The starting design is a nanobody modelled against a DUF3783 domain-containing protein from Lachnospiraceae.

Target sequence: MEKKILYIHRKDVDKVNKVRGVAIIRKIRLLSAPEEEILSLPEDAELLKFIGFSPKEVGEFLTDLKKLGIRVDLKCMETEHNRDWSLLQLYKELEEEHQYMTARRQEQQNEENPS

Starting nanobody: QVQLVESGGGLVQAGGSLRLSCAASGNISDFRYMGWYRQTPGSQRELVATIGIRNGNFAGNTNYVDSVKGRFTISGDNAKNTVYLQMSSLKPEDTAVYYCNLLRGLFPPDGNYYYWGQGTQVTVSS

Computed backbone of the complex, before any changes:
Amino acid sequence: MEKKILYIHRKDVDKVNKVRGVAIIRKIRLLSAPEEEILSLPEDAELLKFIGFSPKEVGEFLTDLKKLGIRVDLKCMETEHNRDWSLLQLYKELEEEHQYMTARRQEQQNEENPS
Amino acid sequence: QVQLVESGGGLVQAGGSLRLSCAASGNISDFRYMGWYRQTPGSQRELVATIGIRNGNFAGNTNYVDSVKGRFTISGDNAKNTVYLQMSSLKPEDTAVYYCNLLRGLFPPDGNYYYWGQGTQVTVSS
Repeated sequence: MEKKILYIHRKDVDKVNKVRGVAIIRKIRLLSAPEEEILSLPEDAELLKFIGFSPKEVGEFLTDLKKLGIRVDLKCMETEHNRDWSLLQLYKELEEEHQYMTARRQEQQNEENPS
Repeated sequence: QVQLVESGGGLVQAGGSLRLSCAASGNISDFRYMGWYRQTPGSQRELVATIGIRNGNFAGNTNYVDSVKGRFTISGDNAKNTVYLQMSSLKPEDTAVYYCNLLRGLFPPDGNYYYWGQGTQVTVSS
């Protein structure tokens, strides 16, 4: 299956260019979204969707981003579950999942290192 | 390992109703979504409805494919680790094998996204 990404950052054009540059070097196809869907997101919205990647390939791509000082909190793999979601629905679900996972990491750290 | 068992399928006349059940064996607290998908021969599985899981409890947003909105309702029973799909106003195009699943999340790093049930046939006669 052809590897593709959708990367959105509403404000940081330089970051967009760097992420897209990594994709081009790795021969990953760049997807876009309609402007009206992007404008429905918060002004600081950022997200990254992977299509057709193995876990190893995701790790390599994220390692390349890390070498450029780039971190993206809201990430997903495209699956049957989310394939037909609007961009706004995807963003809301990613934001909720990120908040949930952050809270679980904090709870686990408190249990391992109670004060 | 988690296992999923669907039940409640069958033959029903158009306009009728069915309730599907999917019971999960084991602890579901590591999963973010539970839901129903359907498939006809020669087609990809399509999402029907999902419900969010938080700390092992059915909570969070429900989501439906447009073709079933207003006709199907997904709900959960925390005590039984069971999700239900109440299907009303059934149409012949709803005929499919219905699969329930558990999904770990939108970005599980180990790639173990889905646990699928065996499927249950729903046939809607005109």

Numbering runs sequentially along each chain. The nanobody's CDR3 loop lays Leu106 and Phe107 against the target's strands and an adjoining helix. CDR1 and CDR2 meet that helix between target Glu93 and Arg104, while several binder side chains surround His81 on a target loop. Every structure and outcome here is computed rather than measured, so any of them may be mistaken.

## Round 1: Positions 29 and 105

Binder Ser29 grazes target Tyr100 and Arg104, and binder Gly105 hardly reaches target Glu97. Do Ser29→Asn and Gly105→Asn make a better, worse or equivalent binder?

Better, the prediction says, and this becomes the current lead. Asn29 gains a backbone hydrogen bond to target Tyr100, while Asn105 gains one to Glu97 and rests against Trp85. The pose shifts, moving binder Leu106 toward target Leu74 and His98. Filling underused space probably helps, though either edit could be responsible.

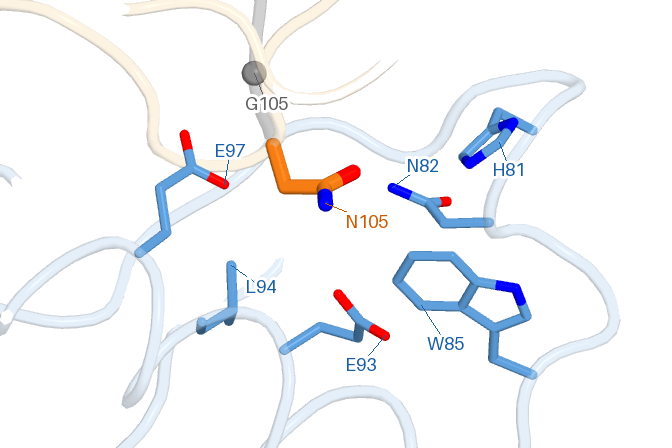
Gly105→Asn near target Trp85 and Glu97, with the old side chain gray, the new one orange and target residues blue. In every panel, a dashed line is a polar contact in that particular model; only those that persist from model to model count as bonds in the text.

## Round 2: Three CDR3 sites

Binder Leu106 nestles among target Leu74, Leu94, Glu97 and His98. Binder Gly111 brushes target Pro55, and Tyr113 lies against Met77 and Thr79. Do Leu106→Lys, Gly111→Ala and Tyr113→Val enhance affinity over the current lead?

No, predicted affinity is greatly diminished, and the variant cannot be placed reliably. Putting a charge among leucines is a plausible culprit, but the edits are not separated.

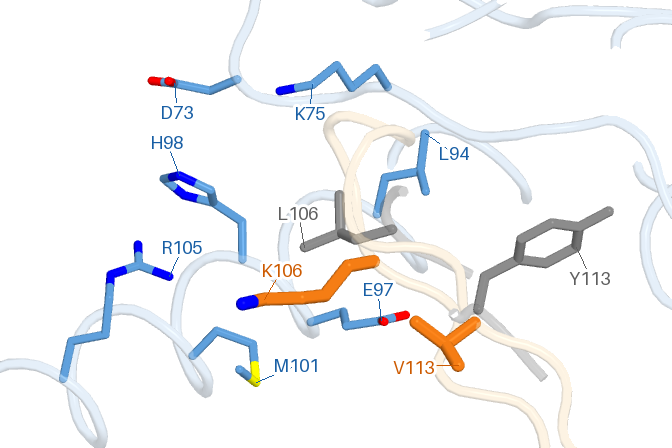
Leu106→Lys and Tyr113→Val, overlaid on the earlier pose near target Leu94, Glu97 and His98.

## Round 3: Position 108

Binder Pro108 makes no lasting contact with the target. Does Pro108→Tyr gain or lose affinity?

It loses a great deal in the prediction. The tyrosine only skims target Met77, the pose shifts, and binder Asn105 gives up its Trp85 contact and backbone bond to Glu97. Proline may be holding this version of the loop in shape.

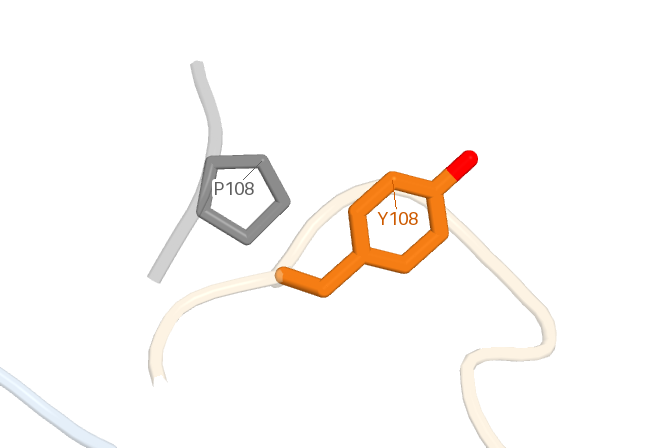
Pro108→Tyr, with no target residue close enough to draw.

## Round 4: Positions 29, 105 and 106

Binder Asn29 bonds to target Tyr100, Asn105 meets Trp85 and Glu97, and Leu106 sits between Leu74 and Leu94. Are Asn29→Ser, Asn105→Gly and Leu106→Phe better, worse or equivalent?

Far worse, as modelled, with no dependable pose. The first two edits restore the starting sequence, which does dock, so phenylalanine is implicated. Its rigid ring may not fit the leucine's space.

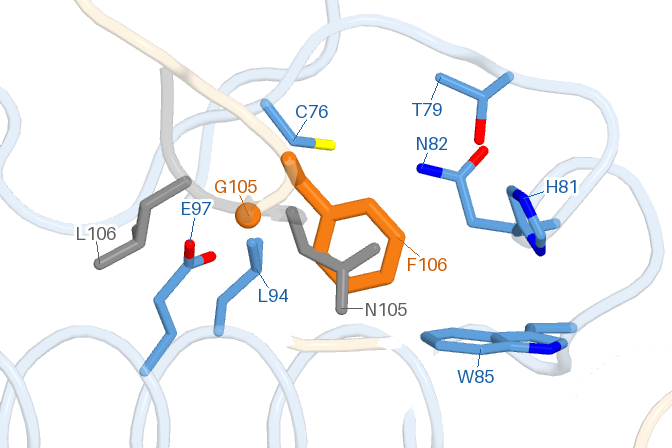
Leu106→Phe and Asn105→Gly near target Cys76, Trp85, Leu94 and Glu97.

## Round 5: Positions 103 and 105

Binder Leu103 leans on target His81, near Asn105's contacts with Trp85 and Glu97. Do Leu103→Asn and Asn105→Ser enhance affinity?

No, computed affinity falls sharply and the placement becomes uncertain. Small polar side chains may cover the histidine and tryptophan rings too poorly.

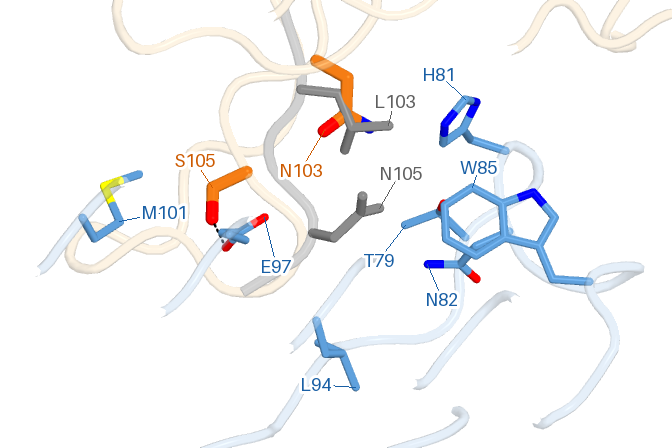
Leu103→Asn and Asn105→Ser near target His81, Trp85 and Glu97.

## Round 6: Positions 104 to 106

Binder Arg104 forms a salt bridge with target Glu97, which also bonds to Asn105 and Leu106. Do Arg104→Val, Asn105→Lys and Leu106→Lys gain or lose affinity?

They are predicted to lose heavily, leaving no trustworthy pose. Despite the nearby glutamates, lysines probably suit the greasy patch around target Trp85 and Leu94 badly. The salt bridge is removed too.

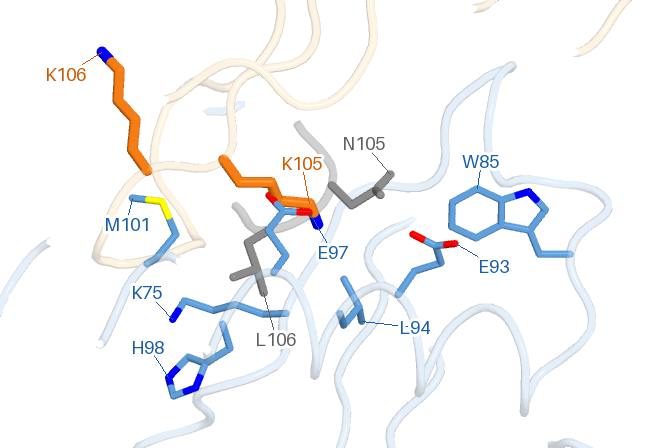
Asn105→Lys and Leu106→Lys, overlaid on the earlier pose near target Trp85, Leu94 and Glu97.

## Round 7: Positions 104 and 107

Binder Arg104 pairs with target Glu97. Binder Phe107 touches target Pro55, Val58, Lys75 and Met77, bonding backbone to backbone with Lys75. Are Arg104→Glu and Phe107→Trp better, worse or equivalent?

Much worse by prediction, and the complex is unresolved. Glutamate could repel target Glu97, and tryptophan could crowd the strands.

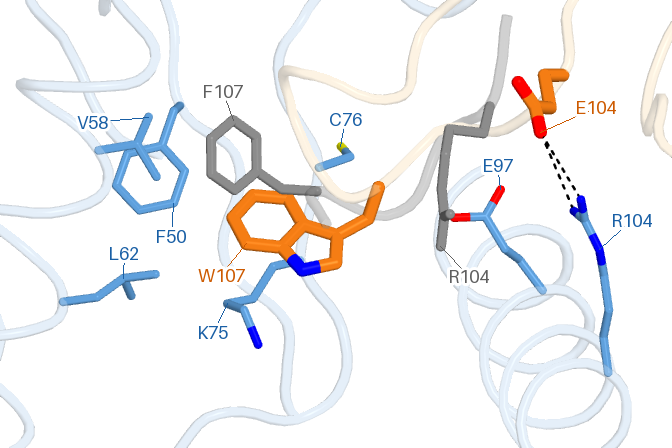
Phe107→Trp and Arg104→Glu near target Phe50, Val58, Lys75 and Glu97.

## Round 8: Positions 54, 104 and 106

Binder Arg54 and Arg104 form salt bridges with target Glu96 and Glu97 respectively, and Leu106 contacts Leu74 and Leu94. Do Arg54→Pro, Arg104→Phe and Leu106→Met enhance affinity?

No, expected affinity drops steeply, without a credible pose. Removing positive charges opposite an acidic helix may explain it, although proline could also distort CDR2 and methionine may fit less snugly.

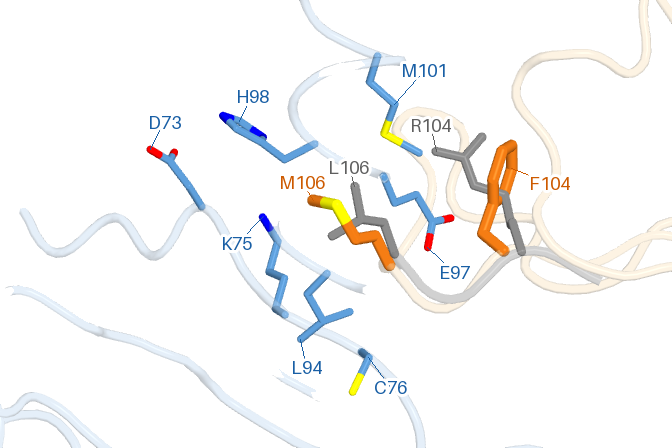
Leu106→Met and binder Arg104→Phe near target Leu94, Glu97 and His98.

## Round 9: Position 55

Binder Asn55 rests against target Tyr100. Does Asn55→Tyr gain or lose affinity?

It loses substantially in the model, which finds no convincing placement. Two aromatic rings can stack, but perhaps there is no room here. The contacts do not settle the cause.

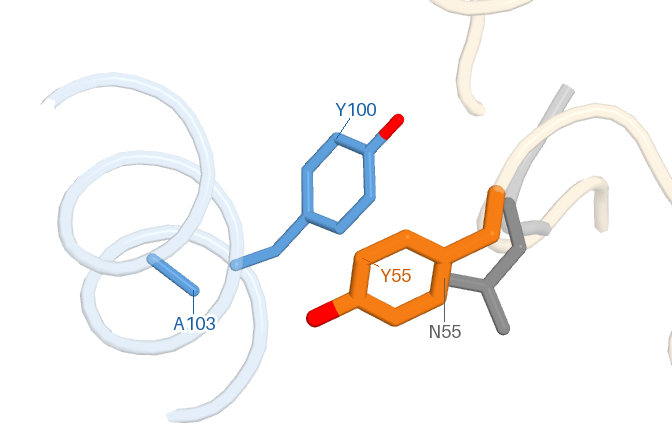
Asn55→Tyr beside target Tyr100 and Ala103.

## Round 10: Positions 54, 104 and 114

Binder Arg54 and Arg104 pair with target Glu96 and Glu97, while Tyr114 has no consistent contact in the current lead. Are Arg54→Tyr, Arg104→His and Tyr114→Trp better, worse or equivalent?

Far worse, by prediction, with the docking in doubt. As in round 8, both arginines are gone, suggesting that charge pairing matters without showing which pair matters more.

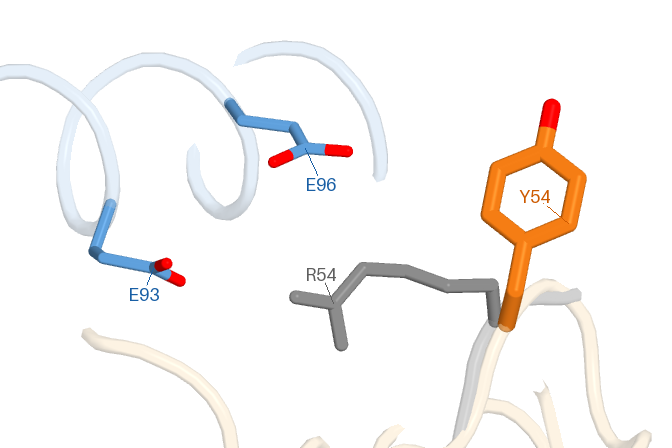
Arg54→Tyr, overlaid on the earlier pose near target Glu93 and Glu96.

## Round 11: Position 33

Binder Tyr33 lies against target His81 and hydrogen bonds to Glu93. Does Tyr33→Thr enhance affinity?

No, modelled affinity is severely diminished, and no reliable pose emerges. Threonine keeps a hydroxyl but probably lacks the reach and flat surface to link the target's loop and helix.

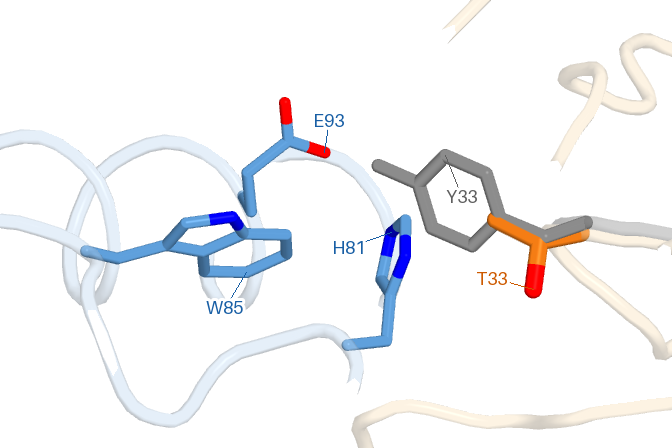
Tyr33→Thr near target His81, Trp85 and Glu93.

## Round 12: Positions 55 and 105

Binder Asn55 contacts target Tyr100, and Asn105 contacts Trp85 and Glu97. Do Asn55→Gly and Asn105→Gly gain or lose affinity?

They lose predicted affinity. The glycines scarcely reach Tyr100 and Glu97, and binder Leu106 returns to its starting contacts. This happens with Asn29 still present, hinting that position 105 drove the shift in round 1.

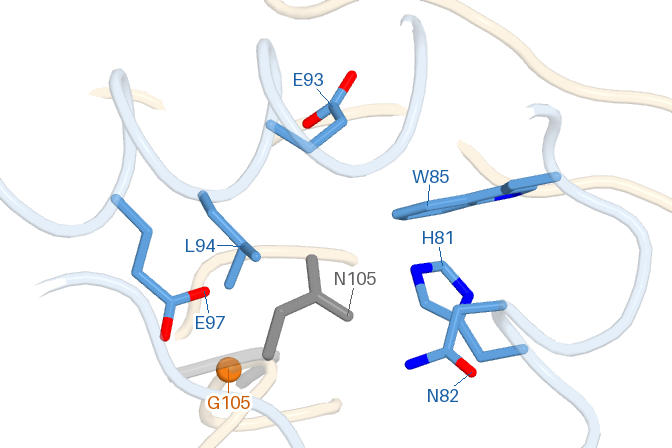
Asn105→Gly near target Asn82, Trp85 and Glu97.

## Round 13: Positions 29, 105 and 110

Binder Asn29 bonds to target Tyr100, Asn105 meets Trp85 and Glu97, and Asp110 has no stable partner. Are Asn29→Ser, Asn105→Ser and Asp110→Ser better, worse or equivalent?

Worse, as computed. Ser29 loses the Tyr100 bond, and Ser110 remains unengaged. Ser105 hydrogen bonds to Glu97 but misses Trp85, and Leu106 slips back again. Position 105 seems to need more bulk than serine offers.

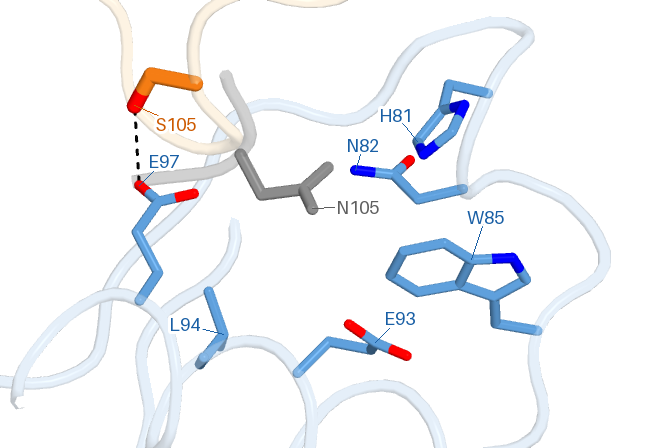
Asn105→Ser near target Trp85, Glu93 and Glu97.

## Round 14: Position 29

Binder Asn29 holds target Tyr100 through a backbone hydrogen bond. Does Asn29→Met enhance affinity?

Yes, predicted affinity is enhanced, making this the current lead. Methionine keeps the bond and adds contact with target Arg104. Its long, flexible side chain probably suits the hydrocarbon stretch of that arginine.

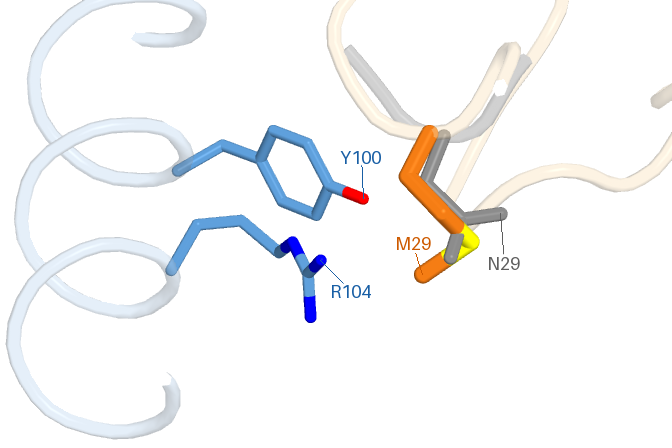
Asn29→Met beside target Tyr100 and Arg104.

## Round 15: Position 108 beside Met29's new background

Binder Pro108 still has no steady partner. With Met29 in place, does Pro108→Tyr gain or lose affinity?

It loses by a wide predicted margin. Tyrosine again just grazes target Met77, while binder Leu106, Phe107 and Tyr113 lose contact with target Leu74, Pro55 and Met77 respectively. The ring appears to unsettle its neighbours for little return.

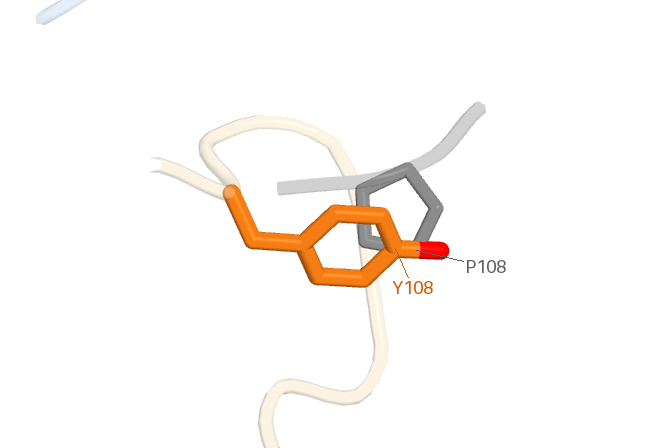
Pro108→Tyr, with the old binder overlaid on the new pose and no target residue close enough to draw.

## Round 16: Positions 32, 107 and 108

Binder Arg32 lies along target Glu96 and Glu97, forming a salt bridge with Glu96. Phe107 touches target Pro55, Val58, Lys75 and Met77, and Pro108 is unengaged. Are Arg32→Trp, Phe107→Leu and Pro108→Tyr better, worse or equivalent?

Better in the prediction, and all three enter the current lead. Trp32 spreads across target Glu96, Glu97 and Tyr100, though binder positions 32 and 54 lose their salt bridges to Glu96. Leu107 keeps the backbone bond to Lys75 and now reaches Phe50 and Cys76.

Tyr108 finds target Met101. Since it hurt twice alone, its effect evidently depends on context. Perhaps the smaller Leu107 lets the loop turn the ring toward the helix, but no edit can be credited individually.

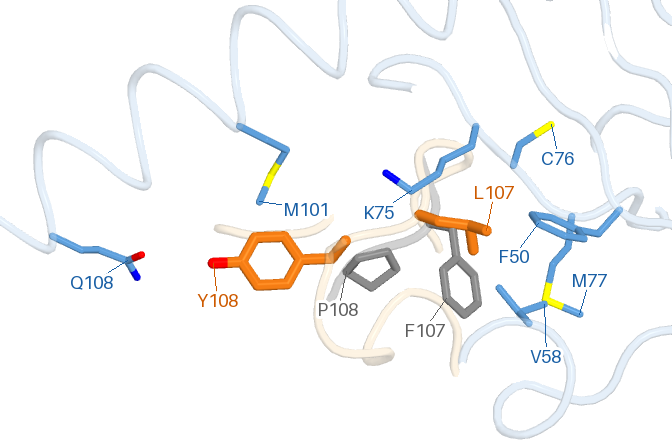
Phe107→Leu and Pro108→Tyr near target Phe50, Cys76, Met77 and Met101.

## Round 17: Positions 103, 105 and 113

Binder Leu103 touches target His81, and Tyr113 touches Met77. Asn105 now hydrogen bonds to target His81, Asn82 and Glu97 beside Trp85. Do Leu103→Phe, Asn105→Leu and Tyr113→Leu enhance affinity?

Yes, modelled affinity rises, and this becomes the current lead. Phe103 stays against His81, while Leu113 has no lasting contact. Leu105 retains the backbone bond to Glu97 and settles among Asn82, Trp85, Glu93 and Leu94. Hydrophobic burial may outweigh the lost side-chain bonds, though Phe103 could contribute too. The gain comes despite binder Glu46 approaching the like-charged target Glu80.

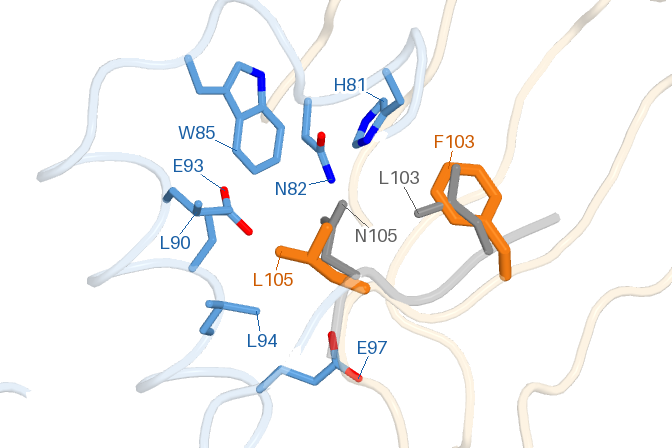
Asn105→Leu and Leu103→Phe near target His81, Trp85 and Leu94.

## Round 18: Positions 30 and 32

Binder Asp30 forms a salt bridge with target Arg104. Trp32 covers target Glu96, Glu97 and Tyr100 and hydrogen bonds to Glu93. Do Asp30→Leu and Trp32→Tyr gain or lose affinity?

They lose considerably, according to the prediction. Leu30 only brushes target Met101 and Arg104, Tyr32 hardly meets Glu93 and Glu97, and binder Tyr33 loses packing against Trp85 and Glu93. Giving up both the charge and the broader ring probably loosens CDR1.

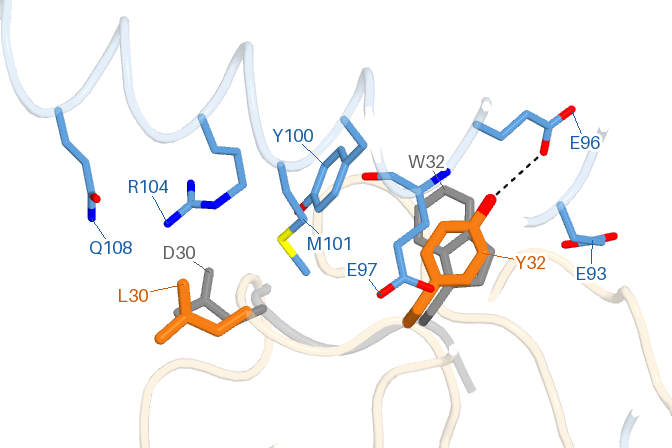
Trp32→Tyr and Asp30→Leu near target Glu93, Glu97, Tyr100 and Arg104.

## What the predictions favor

The best design comes from round 17. It has a confidently modelled interface and is predicted to bind far better than the start. It carries Ser29→Met, Arg32→Trp, Leu103→Phe, Gly105→Leu, Phe107→Leu, Pro108→Tyr and Tyr113→Leu.

Final nanobody: QVQLVESGGGLVQAGGSLRLSCAASGNIMDFWYMGWYRQTPGSQRELVATIGIRNGNFAGNTNYVDSVKGRFTISGDNAKNTVYLQMSSLKPEDTAVYYCNLFRLLLYPDGNLYYWGQGTQVTVSS

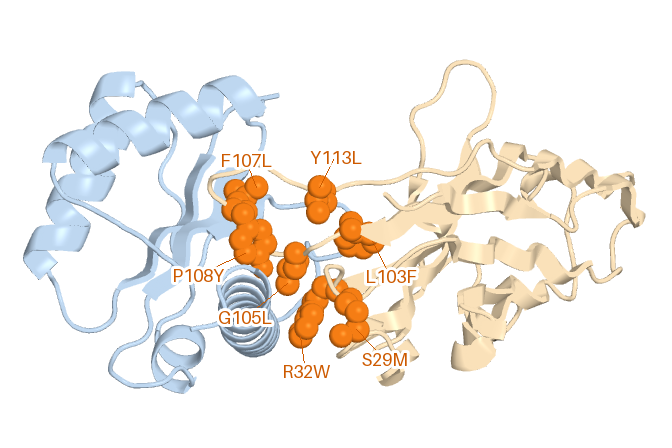
The final complex, with the target pale blue, the binder pale orange and side chains that differ from the start as orange spheres.

The predictions favor a hydrophobic CDR3 core. Binder leucines at 105, 106 and 107 cover target Trp85, Leu94, Leu74 and Phe50, secured by backbone bonds to Glu97 and Lys75. Target His81 is best served by Tyr33 and a nonpolar side chain at 103.

Along the helix, they favor Met29 against target Arg104, a broad ring at 32 and a modest side chain such as asparagine at 55. Complementary charges also seem worth keeping: Asp30 opposite target Arg104, and Arg54 opposite Glu93 and Glu96. Every variant replacing binder Arg104 fares badly, though always alongside other edits.

The changes to avoid, by these predictions, are threonine at 33, tyrosine at 55 and, on evidence from combined edits, very small residues at 105, lysine at 105 or 106, and larger rings at 106 or 107. Tyrosine at 108 is favored only in the company of Trp32 and Leu107.